# A nanobody against 7,8-dihydroneopterin aldolase

The target was 7,8-dihydroneopterin aldolase from Bacillaceae: MDKIHVKGMKFYGYHGLYPEENKLGQRYIVHLTIETDLSKAGKTDHMDNSIDYGRIYEVTKEIVEGRARKLVEALAEDIASQLFHAFPTINGINVEIEKPEAPIPGQFDAVGVEIYRENPL

The starting nanobody, numbered sequentially rather than by an antibody scheme, was: EVKLVESGGGLVQPGGSLRLSCAASGSISDFFIMGWYRQTPGKQRDLVADILLRGSTGYGDSVKGRFTISRDNTKNTVYLQMNSLKPEDTAVYYCYGTRYEGQEYWGQGTQVTVSS

This is the structural model for those sequences.
């Protein structure tokens, strides 16, 4: 299956189980891999036959910068679900969310989650 | 509980305008995507326009430049301004919304007929 990549989208959000995360917020990095048929856009050289990267970014941004969630798993689920609604032609989506500044004792580059969902629509 | 109710449909001549409204019984600020689909008999529903909570809009190809979607949180309503209407725009128009957990809500539909 053909793929669109939208990597390294950087946002600031207030998600988490701890009150400090909800008050102070932290950086979130989102990586998307979107499975969809790209042959029509490639053969016609028409924007209308492709998926708008800017719209993908806007949907993702509004979710990550919107209502605070307790778990990043819920955030990832909602990103996948809303993108399927915004782009019904997407076949599947991989969502990876990193928290490089998670308030956990230790030294690491990031903690996070990665999920894959097929379009249920 | 939460219901979406469309209004503003009707009969209009080609080249005319209509404004559809979709009122929510709850707050539209609870909806992430709101928008409009349309359906002609025997066909699947087509996306007409959608609008995100913070105002970003998207349009179907056949309506770009003619239709404008907006949301007004103070009136708890989403609007679809339809200009330069064509007979091909004749359809039942459905209001549509999603909440953050992926719950879908649909209105009952309002008929728009573009004819002499």
């Amino acid at each position: 299956m053909d793929k669109i990549h939208v990597k390294g989208m950087k946002f600031y959000g207030y998600h988490g189980l701890y009150p400090e995360e909800n008050k102070l917020g932290q950086r979130y990095i989102v990586h998307l891999t979107i499975e969809t048929d790209l042959s029509k856009a490639g053969k016609t050289d028409h924007m209308d036959n492709s998926i708008d990267y800017g719209r993908i970014y806007e949907v993702t941004k509004e979710i990550v910068e919107g209502r605070a969630r307790k778990l990043v798993e819920a955030l990832a689920e909602d990103i996948a679900s809303q993108l399927f609604h915004a782009f019904p032609t997407i076949n599947g989506i991989n969502v990876e969310i990193e928290k490089p500044e998670a308030p956990i004792p230790g030294q690491f580059d990031a903690v996070g989650v990665e999920i894959y969902r097929e379009n249920p629509l | 509980e939460v219901k979406l109710v469309e209004s503003g449909g009707g009969l209009v001549q080609p080249g005319g305008s209509l404004r559809l409204s979709c009122a929510a019984s709850g707050s539209i600020s609870d909806f992430f995507i709101m928008g409009w689909y349309r359906q002609t008999p025997g066909k699947q529903r087509d996306l007409v326009a959608d609008i995100l909570l913070r105002g970003s809009t998207g349009y179907g190809d056949s309506v770009k430049g003619r239709f404008t979607i907006s949301r007004d949180n103070t009136k708890n309503t989403v609007y679809l301004q339809m200009n330069s209407l064509k007979p091909e725009d004749t359809a039942v128009y459905y209001c549509y919304g999603t909440r953050y957990e992926g719950q879908e809500y649909w209105g009952q539909g309002t008929q728009v007929t573009v004819s002499s």

All structures and effects on binding described here were computed, not measured in a laboratory.

## CDR1, CDR2 and the target's helices

The first variant carried F32L/G58D, and the predicted outcome for binding was a large decline. Binder Phe32 had rested against target Val59, Glu62, Ile63 and Gln82, while Gly58 only grazed target Arg55. The variant could not be docked reliably, so the loss could not be traced to either substitution. The starting design remained the running best.

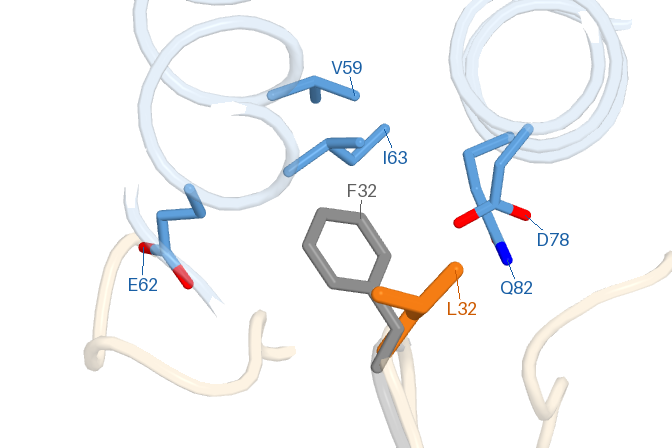
F32L overlaid on the earlier pose, with the old side chain gray, the new one orange, and target Val59, Glu62, Ile63 and Gln82 blue. In every panel, a dashed line is a polar contact in that particular model; the text follows the consensus of the predictions, so the two can differ.

The outcome of T57W/E104A was a predicted loss of binding. Binder Thr57 had hydrogen-bonded through its backbone to target Arg55, and Glu104 had both packed against and hydrogen-bonded to target His85. Alanine cannot make that side-chain bond, and tryptophan adds considerable bulk, but with no dependable pose either explanation remained conjecture.

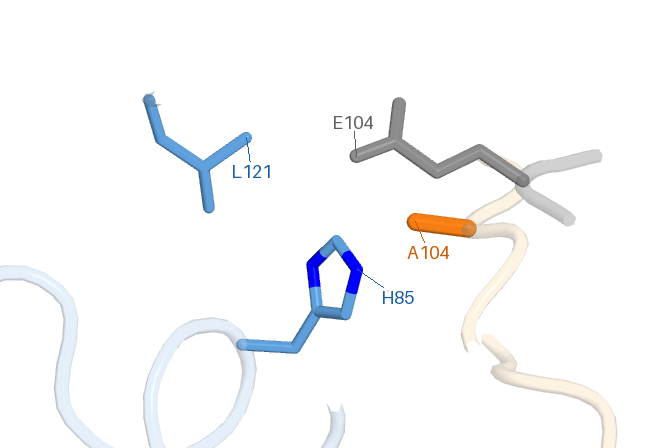
E104A beside target His85 and Leu121.

According to the model, L52I/S56G likely diminished binding. Binder Leu52 had lain across target Arg55, Glu58, Val59 and Glu62, with Ser56 hydrogen-bonding to the same arginine and Glu58. The variant's placement was uncertain. Glycine removed the serine hydroxyl, and isoleucine, which branches closer to the backbone, may have fitted the helix less well.

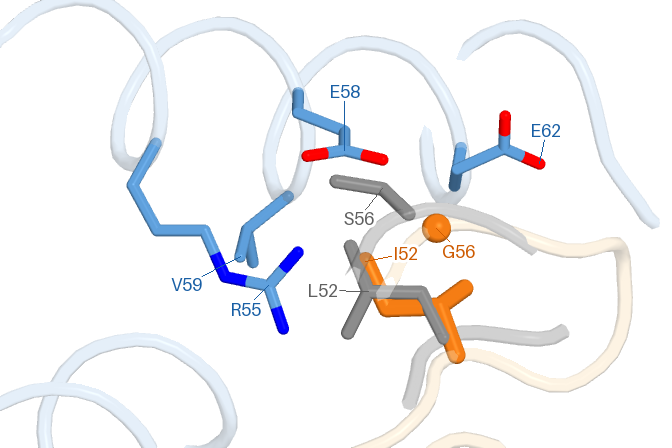
L52I/S56G with target Arg55, Glu58, Val59 and Glu62.

In the presence of F32Y/L52D, modelled binding appeared greatly diminished, and no convincing complex emerged. Both original binder residues had packed against target Val59 and Glu62. Aspartate at 52 would put a negative charge near target Glu58 and Glu62, a plausible source of repulsion, although its effect could not be separated from the tyrosine's.

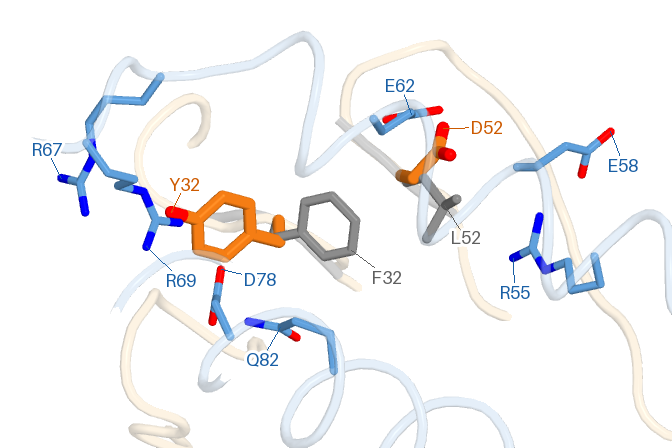
F32Y/L52D overlaid on the earlier pose, with target Arg55, Glu58, Glu62 and Gln82.

Once I33Q/D50L was in the sequence, predicted affinity was much lower. Binder Ile33 had packed against target Gln82 and Ala86, and Asp50 had formed a salt bridge with target Arg55. There was no trustworthy new pose to inspect, but the pair made a nonpolar contact residue polar and took away a charged partner of the arginine. Either could have been costly.

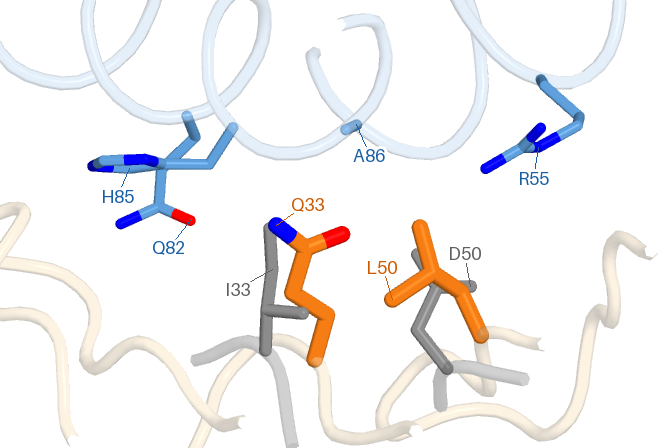
I33Q/D50L near target Arg55, Gln82, His85 and Ala86.

## CDR2, CDR3 and the surface from Arg55 to His85

The next variant introduced L52F/E101D, and computed binding declined sharply, leaving the nanobody's position unresolved. Binder Glu101 had only brushed target Asp78, and aspartate preserved its charge. Leu52 had been much more closely engaged with the target helix, so a poorly fitting aromatic ring seemed the likelier cause, though it was not tested alone.

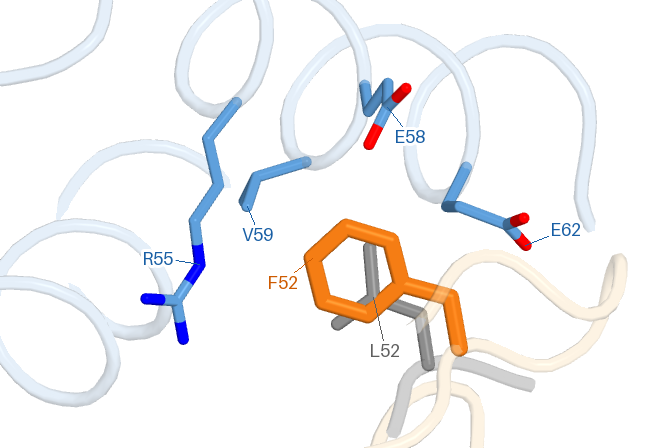
L52F with target Arg55, Glu58, Val59 and Glu62.

The outcome of G58P/Y96L was a large loss of predicted binding. Binder Tyr96 had hydrogen-bonded to target His85, which a leucine side chain cannot do. Proline in place of Gly58, at the edge of target Arg55, may also have strained the binder's backbone. The model offered no secure pose against which to check these ideas.

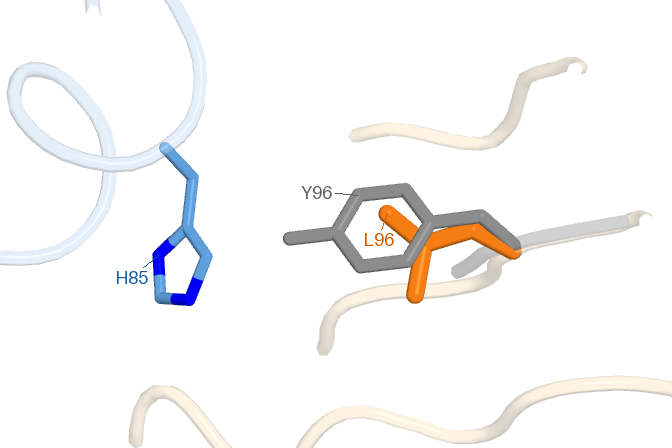
Y96L overlaid on the earlier pose, beside target His85.

By the model's account, T98F/Y100F likely weakened binding a great deal, and the docking became unreliable. Binder Thr98 had hydrogen-bonded to target Gln82 and leaned on His85, while binder Tyr100 lay against target Arg67, Arg69 and Asp78. Both substitutions removed a hydroxyl, but only threonine's had an identified bond to the target, which made position 98 the stronger suspect.

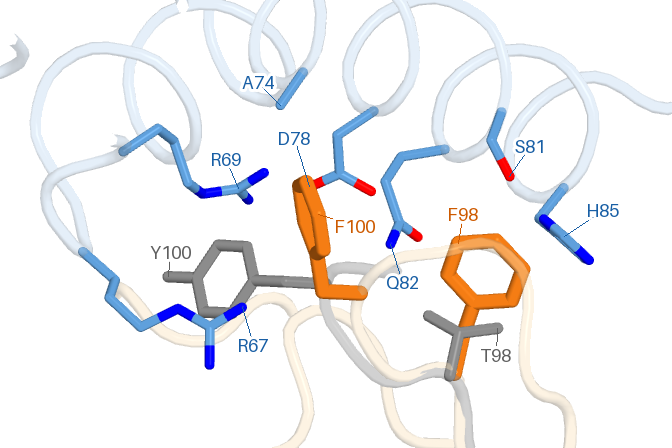
T98F/Y100F overlaid on the earlier pose, with target Arg67, Arg69, Asp78, Gln82 and His85.

With L53I/G58A present, predicted binding appeared enhanced, and this variant became the running best. Binder Ile53 kept the backbone hydrogen bond to target Glu62, and Ala58 packed against target Arg55, which glycine had hardly reached. Binder Tyr100 and Gly102 gained backbone bonds to target Gln82 and His85 respectively, while Lys64 lost its salt bridge to target Asp48. The added methyl may have filled a small gap, but the gain belonged to the pair.

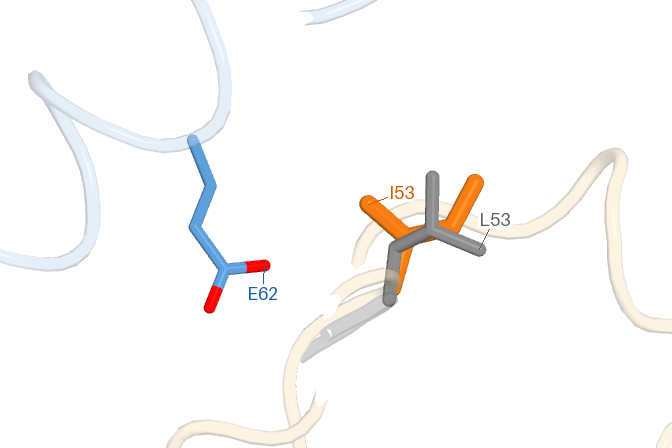
L53I beside target Glu62.

Once I51Y/T98R was added to that design, expected affinity was much lower, with no well-defined binding mode. Binder Ile51 had made only glancing contact with target Arg55, whereas Thr98 had engaged target Gln82 and His85. As with phenylalanine earlier, a large residue at 98 may not have fitted, though tyrosine at 51 could also have disturbed CDR2.

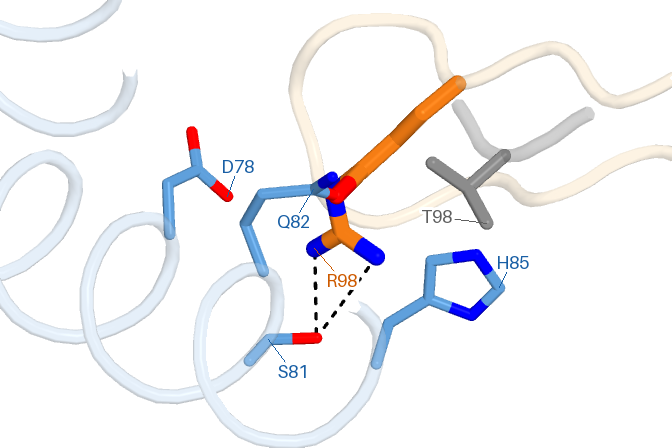
T98R among target Asp78, Ser81, Gln82 and His85.

## Around target Val59, Ile63 and Arg55

The binder next received F32T/L52Q, and the predicted outcome was a steep decline. Binder Phe32 and Leu52 had together covered target Val59, with the phenylalanine also reaching Ile63. The variant found no credible placement. Two polar side chains would presumably have been a poor cover for this hydrophobic patch.

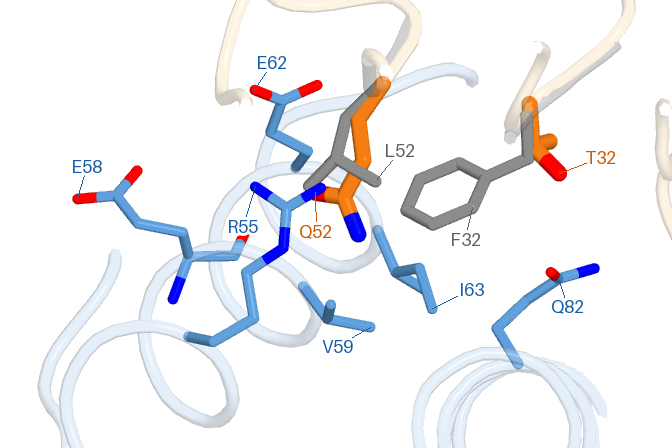
F32T/L52Q overlaid on the earlier pose, with target Arg55, Val59, Glu62 and Ile63.

The outcome of F32L/D50N was a gain in predicted binding, and both substitutions were carried forward. Binder Leu32 kept target Glu62, Ile63 and Gln82 but let go of Val59. Asn50 exchanged the salt bridge with target Arg55 for a hydrogen bond and also bonded to the backbone of target Ala86, plausibly because an amide can donate as well as accept.

Elsewhere, binder Ile33 gained packing against target Gln82 and His85, and framework Leu47 against target Pro88. Target Glu62 lost its packing with binder Leu52 and its bonds to the backbone of Ile53 and Arg54. F32L had also been in the first variant, which suggested that the earlier loss depended on G58D or the surrounding sequence.

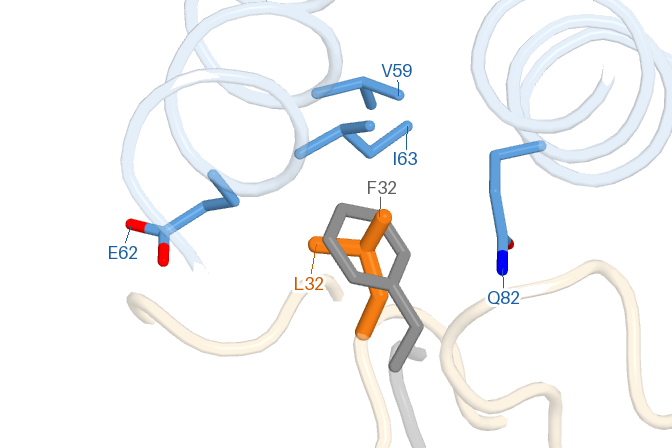
F32L with target Val59, Glu62, Ile63 and Gln82.

The model indicated that T57W/A58D likely diminished binding. In the running best, both binder positions only skimmed target Arg55. Trp57 did no more, and Asp58 added faint contact with target Ala86 and Phe87 but no salt bridge to the arginine. Binder Tyr96 lost a hydrogen bond to the backbone of target His85. The extra bulk and charge apparently earned nothing in return.

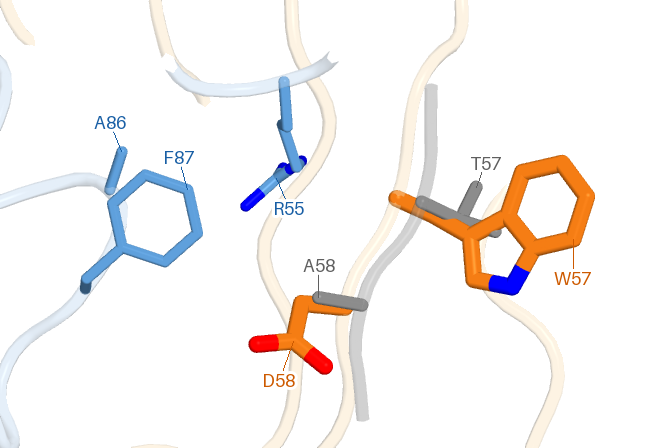
T57W/A58D near target Arg55, Ala86 and Phe87.

## The CDR3 tip and the CDR2 contacts

In the presence of Y100M/G102A, computed binding appeared enhanced, making this the running best. Binder Tyr100 had rested on target Arg67, whereas Met100 packed against target Ile63, a natural partner for a flexible nonpolar side chain. Ala102 gave up glycine's backbone hydrogen bond to target Asp78, and binder Glu101 gained packing against target Arg69. The loop may have been better seated overall, though neither substitution was isolated.

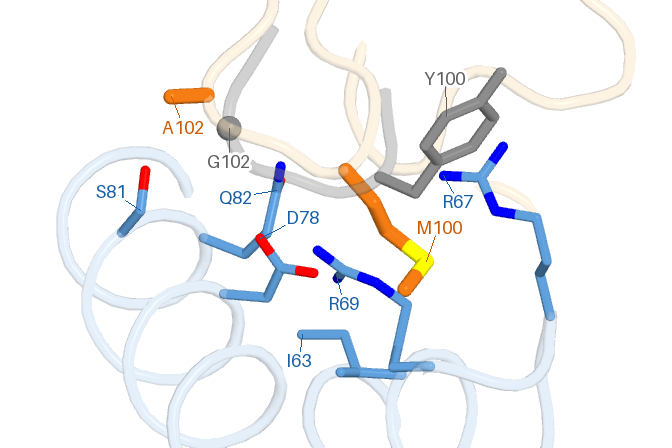
Y100M/G102A with target Ile63, Arg67, Arg69 and Asp78.

Once L52Q/M100Y was in the sequence, predicted affinity was far lower. Binder Gln52 hydrogen-bonded to target Arg55 and Glu58 and retained leucine's packing against Arg55 and Val59. The restored Tyr100 left target Ile63 and bonded to the backbone of Glu62. Binder Ser56 shifted its hydrogen bonding from target Arg55 to Glu58, and Leu32 lost its packing against target Glu62. The new polar bonds seemingly did not repay what was surrendered.

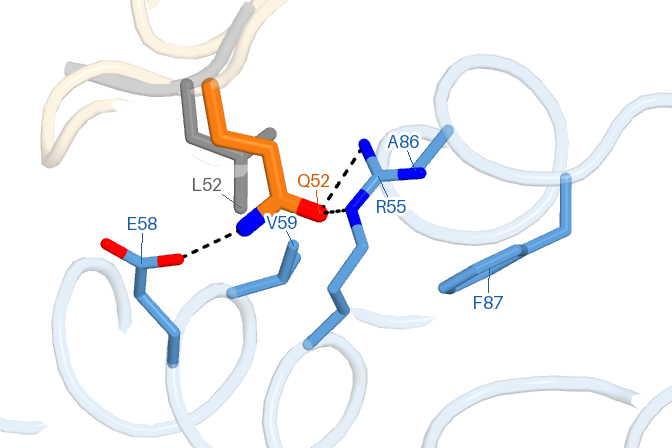
L52Q among target Arg55, Glu58, Val59, Ala86 and Phe87.

Another variant brought in N50D/E104P, and modelled binding declined heavily. Binder Asp50 recovered the salt bridge with target Arg55 but lost asparagine's bonds to the backbone of target His85 and Ala86. Pro104 still touched that histidine without glutamate's hydrogen bond. Binder Ile33 lost packing against target His85 and Ala86, and binder Asp61 left its salt bridge with target Lys40 and sat near the like-charged Asp48. New hydrogen bonds from binder Tyr37 and Ser56 apparently did not compensate.

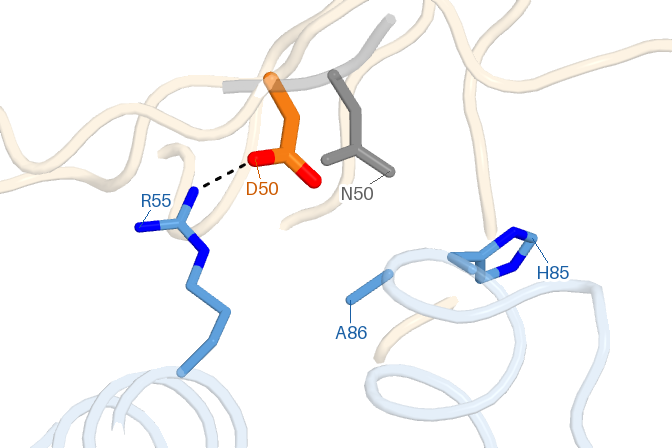
N50D beside target Arg55, His85 and Ala86.

The outcome of L52G/E101N was a large predicted loss of binding. Glycine removed nearly all of binder Leu52's packing against target Arg55, Glu58 and Val59. Binder Glu101 had formed salt bridges with target Arg67 and Arg69; neutral Asn101 managed only a hydrogen bond to Arg69 and the existing backbone bond to target Asp78. Binder Leu32 and Ile33 also shed some packing, so both shape and charge may have contributed.

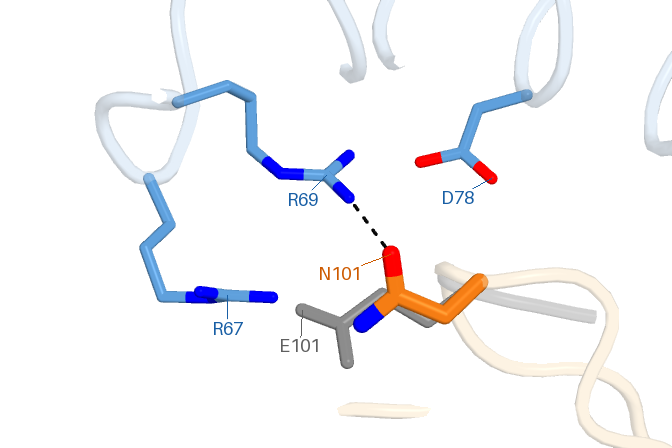
E101N with target Arg67, Arg69 and Asp78.

Judging from the model, R54Y/Y96L likely reduced binding severely. Binder Arg54 had made a salt bridge with target Glu62, whereas Tyr54 offered a neutral hydrogen bond to it and packing against it and Glu58. Position 96 had little contact with target His85 before or after. Further away, binder Met100 came off target Ile63, and Glu101 lost its packing with target Arg69 and its backbone bond to Asp78. The missing charge pair and loosened CDR3 were both plausible causes.

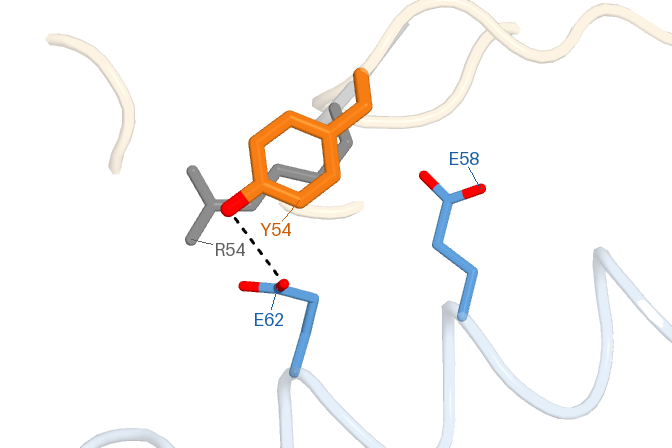
R54Y beside target Glu58 and Glu62.

## The whole interface

The best design overall combined L53I/G58A, F32L/D50N and Y100M/G102A. It was predicted to bind far better than the starting nanobody, with moderate confidence in the modelled interface.

Its sequence was: EVKLVESGGGLVQPGGSLRLSCAASGSISDFLIMGWYRQTPGKQRDLVANILIRGSTAYGDSVKGRFTISRDNTKNTVYLQMNSLKPEDTAVYYCYGTRMEAQEYWGQGTQVTVSS

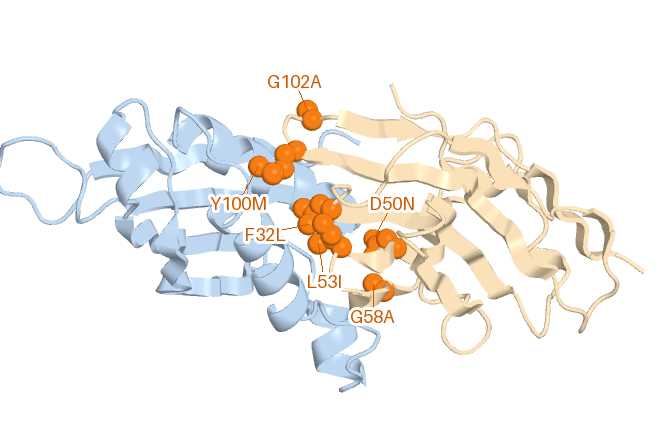
The final complex, with the target pale blue, the binder pale orange and the side chains that differ from the start shown as orange spheres.

The predictions favored nonpolar side chains over the target's helices: binder Leu52 on target Val59, Leu32 and Met100 on target Ile63, and Ile33 on target Gln82, His85 and Ala86. Around these they favored hydrogen-bonding groups, with binder Asn50 linking target Arg55 to the backbone of His85 and Ala86, Ser56 holding the same arginine, and Thr98 and Glu104 meeting target Gln82 and His85 respectively. Small Ala58 sat against target Arg55. Complementary charges completed the site, pairing binder Arg54 with target Glu62, Glu101 with target Arg67 and Arg69, and framework Asp61 and Lys64 with target Lys40 and Asp48 respectively.

Because substitutions always came in pairs, preferences at single positions remained inferences. The most consistent warning concerned binder Leu52, since every variant that replaced it was predicted to bind worse. The predictions also disfavored variants with bulky residues at binder positions 57 or 98, aspartate or proline at 58, or no charge at 54, 101 or 104.